# Substitutions in a nanobody designed against ATG12

The starting design is a nanobody that meets its target, the ubiquitin-like protein ATG12 from Ascidiacea, through the CDR2 and CDR3 loops. All structures and binding outcomes here are computed, and none comes from an experiment.

Target sequence: EDAKTEDDRPTKVDVLLRPAGDAPILKKKKWQVDSAKTVEWVVGFLRKLLKCEDSDSLFLYVNQAFAPSPDRDIGSLYECFGSDEKLVLHYAKTQAWG

Starting nanobody: QVQLVESGGGSVQAGGSLRLSCAASGNTSSLIALGWFRQAPGKEREGVAALLPDYGATYYADSVKGRFTVSLDNAKNTVYLQMNSLKPEDTALYYCAADEDISSMDVLSEENYDYWGQGTQVTVSA

Numbering runs sequentially along each chain, without an antibody scheme. In CDR3, Met105 lies against a hydrophobic patch formed by target Leu17, Trp31, Val33, Trp41, Val42 and Phe45. Binder residues 103 to 105 hydrogen-bond to the backbone of target Gln32, a strand residue, and Glu111 pairs with target Lys12. In CDR2, Tyr55, Ala57 and Tyr59 rest on the target helix carrying Phe45, Lys48 and Leu49.

Each design is built from and compared with the baseline, the best design up to that point.

## Ile102 to Leu and Asp106 to Glu

This pair is predicted to stabilize the complex. Asp106 only grazes target Lys37 and Trp41, whereas the longer Glu packs against both and forms a salt bridge with Lys12, despite lying against the negatively charged Asp34. Leu102, like Ile, just brushes target Lys28 and Trp31. The added reach at 106 is a plausible explanation, though neither substitution is tested alone. This design becomes the baseline.

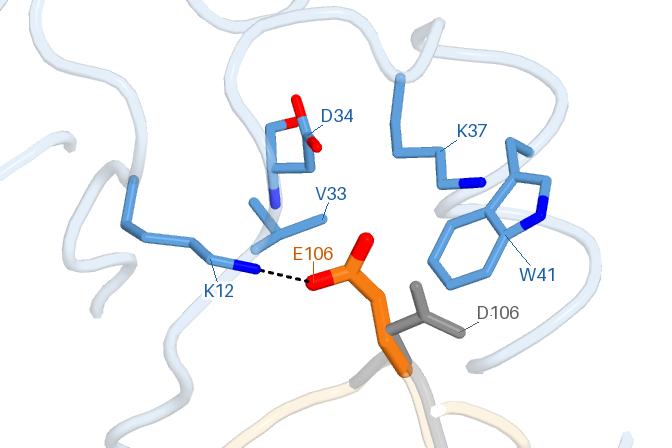
Asp106 to Glu near target Lys12, Asp34, Lys37 and Trp41, with the old side chain gray, the new one orange and target residues blue. Throughout, dashed lines are the polar contacts of just the one model drawn; the text follows the consensus of the predictions, so the two can differ.

## Asp54 to Asn and Ser103 to Thr

Predicted binding is essentially unchanged. Neutral Asn54 gives up the salt bridge to target Lys27, and Glu111 loses its bridge to Lys12, suggesting that neither is essential. Thr103 keeps the backbone pairing with target Gln32. The baseline stays.

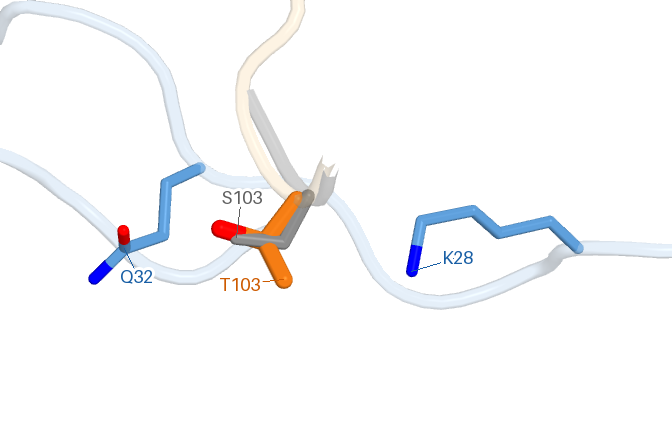
Ser103 to Thr beside target Lys28 and Gln32.

## Ala57 to Gln and Ser103 to Thr

The modelled interaction gets much weaker. Gln57 hydrogen-bonds to the backbone of target Lys48 but loses alanine's packing on Leu49, while binder Tyr59 and Ser104 both lose hydrogen bonds. Because Thr103 is tolerated in the previous design, the larger residue at 57 is the likelier cause.

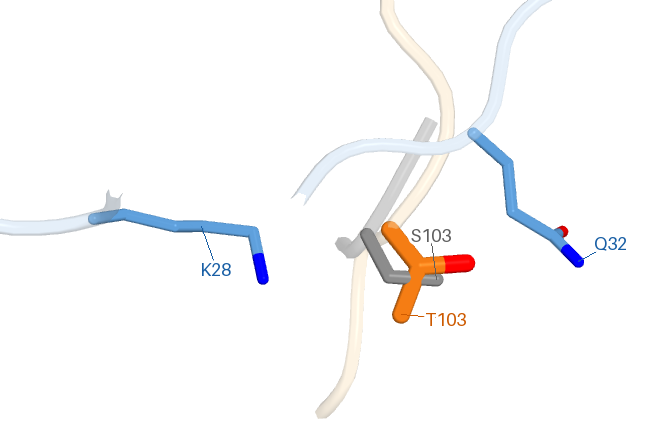
Ser103 to Thr with target Lys28 and Gln32.

## Tyr59 to His and Leu102 to Phe

These substitutions are predicted to destabilize the complex greatly. His59 still touches target Lys48 but loses tyrosine's packing and backbone hydrogen bond at Phe45, probably because it is too short. Phe102 only skims target Lys28, and the Ser104 hydrogen bond disappears.

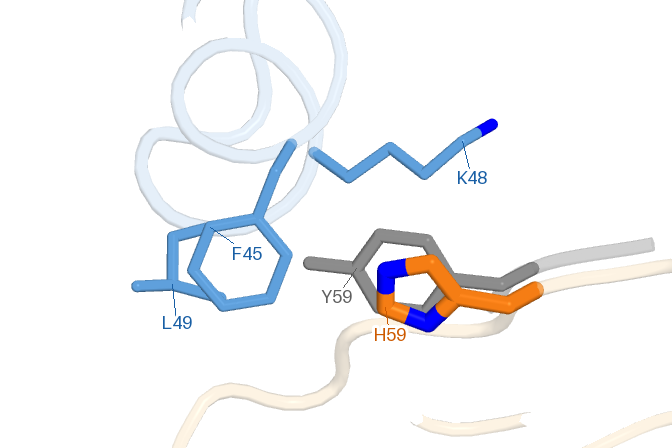
Tyr59 to His beside target Phe45, Lys48 and Leu49.

## Tyr59 to Asn and Ser103 to Lys

This design is predicted to bind worse. Asn59 hydrogen-bonds to target Lys48, but like His it lets go of Phe45, which again points to the value of tyrosine. Lys103 preserves the backbone pairing with target Gln32. Binder Lys65 now lies near Lys48, a potentially repulsive arrangement.

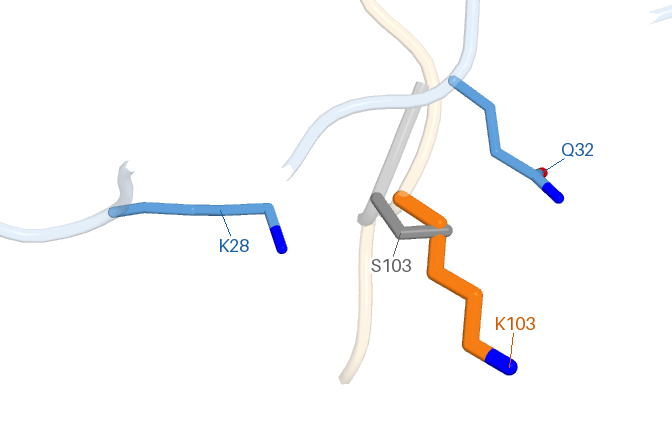
Ser103 to Lys near target Lys28 and Gln32.

## Ser104 to Ile and Met105 to Ile

The predicted effect is strongly negative, and the variant has no reliable pose. In the baseline, Ser104 bonds to the backbone of target Gln32 and Met105 spans the hydrophobic patch. Shorter, β-branched Ile may be unable to fit where flexible Met does, but the two substitutions cannot be separated.

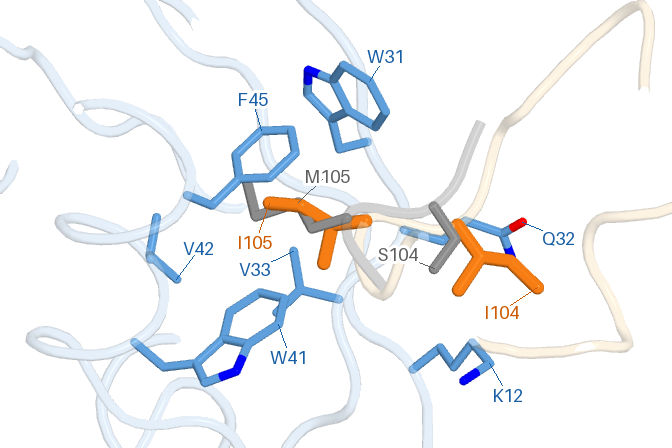
Ser104 to Ile and Met105 to Ile among target Trp31, Gln32, Val33, Trp41, Val42 and Phe45.

## Tyr55 to Gly and Ala57 to Arg

Predicted binding is far weaker, with the nanobody's placement uncertain. Gly removes a side chain that, in the baseline, packs on target Leu49 and hydrogen-bonds to the Lys28 backbone. Arg puts bulk and positive charge where Ala sits against target Lys48. Either could be responsible.

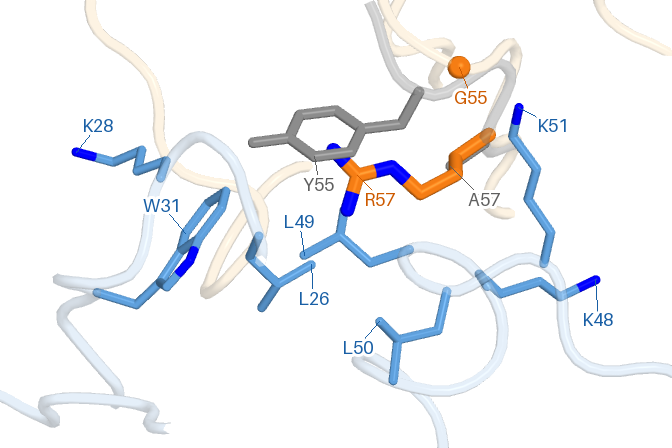
Tyr55 to Gly and Ala57 to Arg, laid onto the baseline pose near target Lys28, Lys48 and Leu49.

## Leu102 to Trp and Glu106 to Leu

The design is predicted to bind much worse. Trp102 gains packing on target Trp31 and a backbone hydrogen bond to Lys28. Leu106 keeps glutamate's packing but cannot form its salt bridge with target Lys12. A purely nonpolar side chain may be poorly suited to this charged neighborhood.

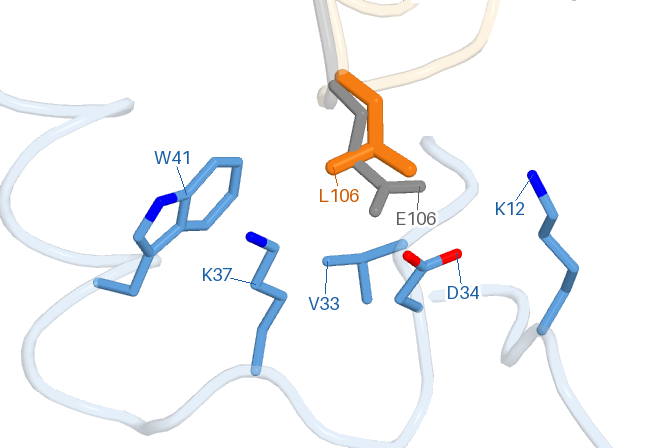
Glu106 to Leu near target Lys12, Asp34, Lys37 and Trp41.

## Leu102 to Glu and Glu106 to Tyr

Here the predicted effect is large and negative. Glu102 brings a negative charge close to target Asp14. Tyr106 adds packing on target Val33 and a hydrogen bond to the Asp34 backbone, but forfeits the Lys12 bridge. The less favorable charge pattern may outweigh the added packing.

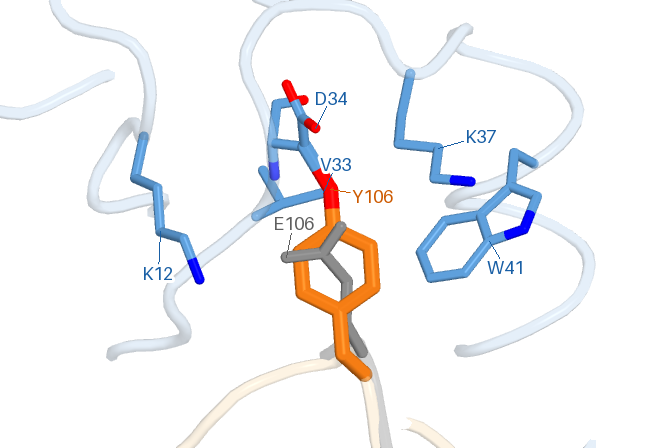
Glu106 to Tyr beside target Lys12, Val33, Asp34, Lys37 and Trp41.

## Tyr55 to Val and Glu106 to Tyr

The modelled interaction weakens sharply. Val55 loses the hydrogen bond to target Lys28 and makes only glancing contact with Leu49 and Lys51. Tyr106 hydrogen-bonds to target Asp34, but neither it nor binder Glu111 pairs with Lys12. Losses in both loops probably contribute.

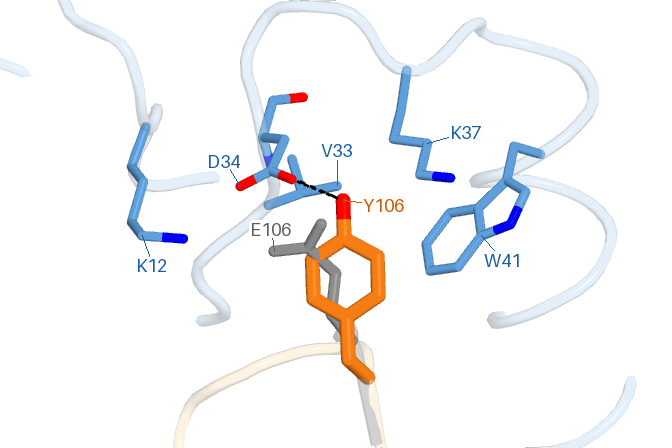
Glu106 to Tyr with target Lys12, Val33, Asp34, Lys37 and Trp41.

## Asp54 to Arg and Leu102 to Tyr

The pair is predicted to destabilize the complex. Arg54 loses the salt bridge to target Lys27, as Asn does without apparent cost, but also adds positive charge near that lysine. Tyr102 remains peripheral, and the Ser104 hydrogen bond is lost. Binder Leu52 and Tyr55 gain packing, so the contacts give no clear explanation.

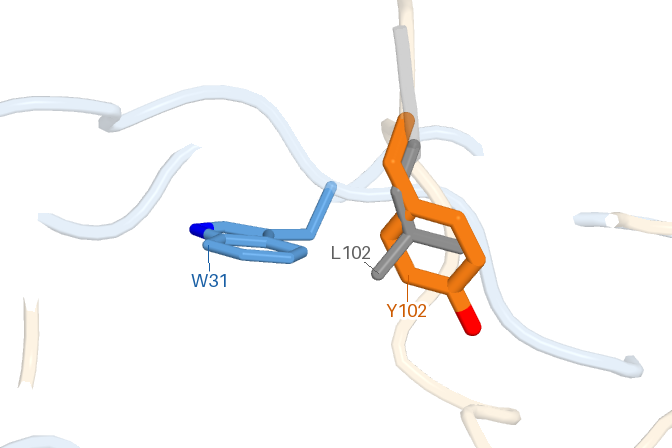
Leu102 to Tyr beside target Trp31.

## Leu102 to Val and Glu106 to Leu

Predicted binding is weaker. Val102 packs on target Trp31, while Leu106 loses both the Lys12 bridge and the packing on Lys37. The decline is smaller than when Leu106 accompanies Trp102, suggesting that Val fits position 102 better than Trp.

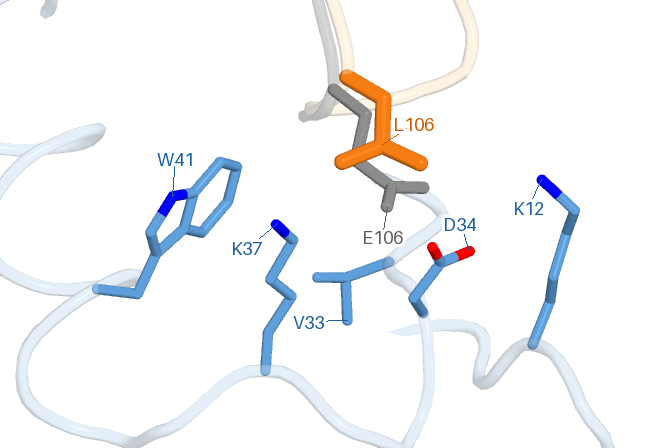
Glu106 to Leu among target Lys12, Val33, Asp34, Lys37 and Trp41.

## Leu102 to Met and Ser104 to Arg

The modelled interaction gets stronger. Arg104 trades serine's hydrogen bond for packing on target Lys12 and Gln32 and a salt bridge with Asp34, despite sharing the charge of Lys12. Glu106 gains target Val33 and loses its Lys12 bridge, so that bridge appears dispensable here. Met102 remains peripheral. Arg104 may help by offsetting the negative charge of Glu106 and Asp34, although its effect is not isolated. This design becomes the baseline.

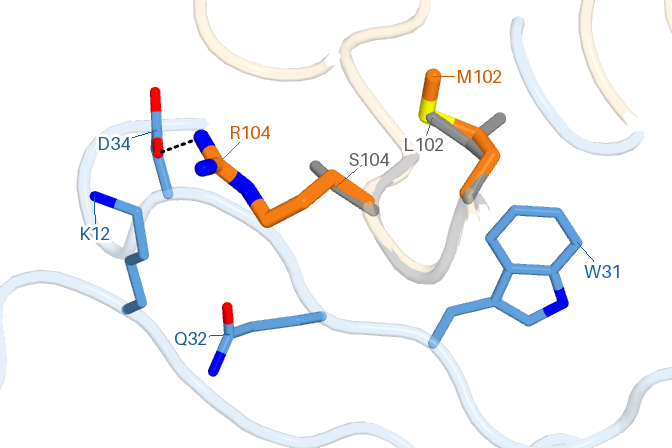
Leu102 to Met and Ser104 to Arg near target Lys12, Trp31, Gln32 and Asp34.

## Tyr55 to Phe and Tyr59 to Pro

This variant is predicted to bind far worse, and no dependable pose emerges. Phe55 lacks the hydroxyl available for bonding to the backbone of target Lys28. Pro59 removes the ring that covers target Phe45 and Lys48, and may also distort the binder's backbone.

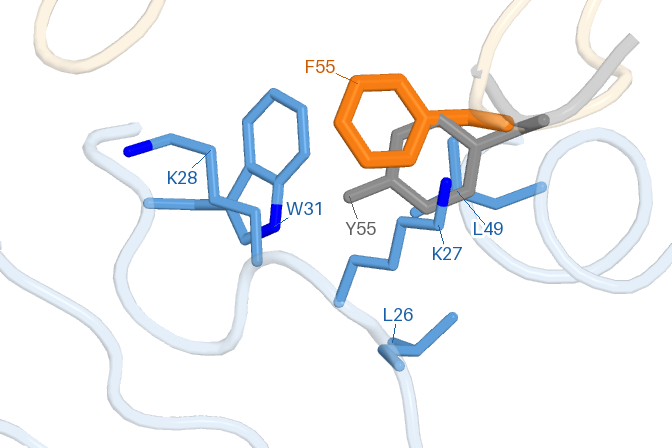
Tyr55 to Phe, laid onto the baseline pose near target Lys27, Lys28, Trp31 and Leu49.

## Tyr55 to Asp and Ser103 to Arg

The predicted effect is negative. Asp55 keeps target Leu49 and bonds through its backbone to Lys51, but loses Lys27 and Lys28. Arg103 gains a salt bridge with target Asp14 and packs on Gln32, which Arg104 no longer does. These gains may be too small to replace the tyrosine.

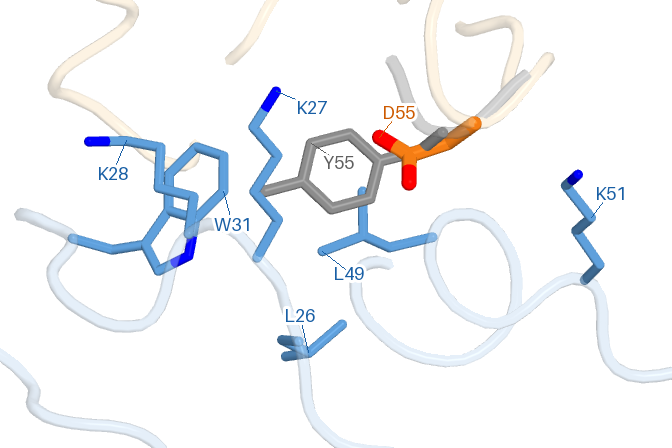
Tyr55 to Asp beside target Lys27, Lys28, Leu49 and Lys51.

## Leu52 to Ile and Asp54 to Phe

Predicted binding is much weaker. Ile52 loses a faint contact with target Trp31, Phe54 packs on Lys27, which Asp only brushes in this baseline, and Arg104 stops packing on Gln32. These small shifts do not explain so large an effect.

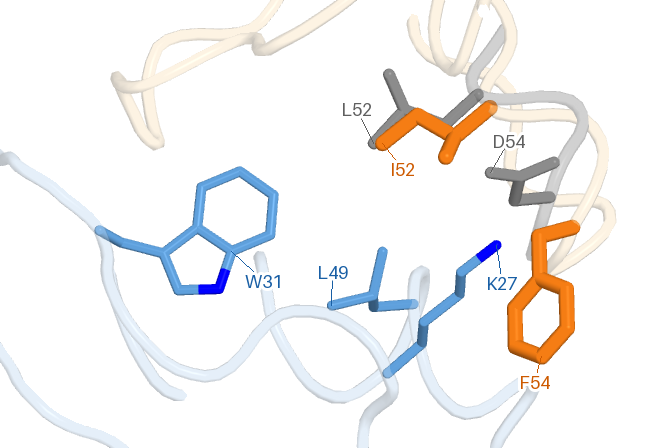
Leu52 to Ile and Asp54 to Phe near target Lys27, Trp31 and Leu49.

## What the predictions favor

The best design carries Ile102 to Met, Ser104 to Arg and Asp106 to Glu. It has a confidently modelled interface and is predicted to bind better than the starting nanobody.

Final nanobody: QVQLVESGGGSVQAGGSLRLSCAASGNTSSLIALGWFRQAPGKEREGVAALLPDYGATYYADSVKGRFTVSLDNAKNTVYLQMNSLKPEDTALYYCAADEDMSRMEVLSEENYDYWGQGTQVTVSA

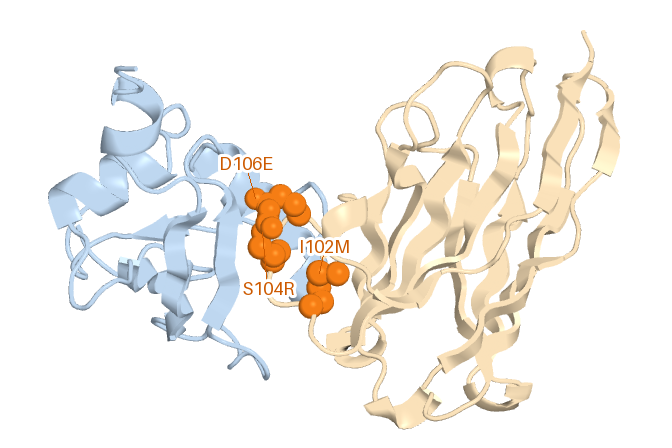
The final complex, with the target pale blue, the binder pale orange and side chains that differ from the start as orange spheres.

Because the substitutions come in pairs, preferences at single positions are inferences. In CDR3, the predictions favor a flexible hydrophobic Met105 on the patch around target Trp31, Trp41 and Phe45, with the backbone of binder residues 103 and 105 paired to Gln32. Long charged side chains suit the adjacent surface: Arg104 reaches target Asp34, and Glu106 lies along Lys37 and Trp41. Peripheral position 102 accommodates Leu or Met.

In CDR2, the predictions favor tyrosines at 55 and 59, each combining packing with a hydrogen bond to the target backbone, and a small Ala57 between them. They argue against replacing either tyrosine, enlarging 57, introducing Ile at 104 and 105 together, placing aromatic or acidic residues at 102, or putting Leu or Tyr at 106. New contacts elsewhere do not appear to compensate for giving up these features.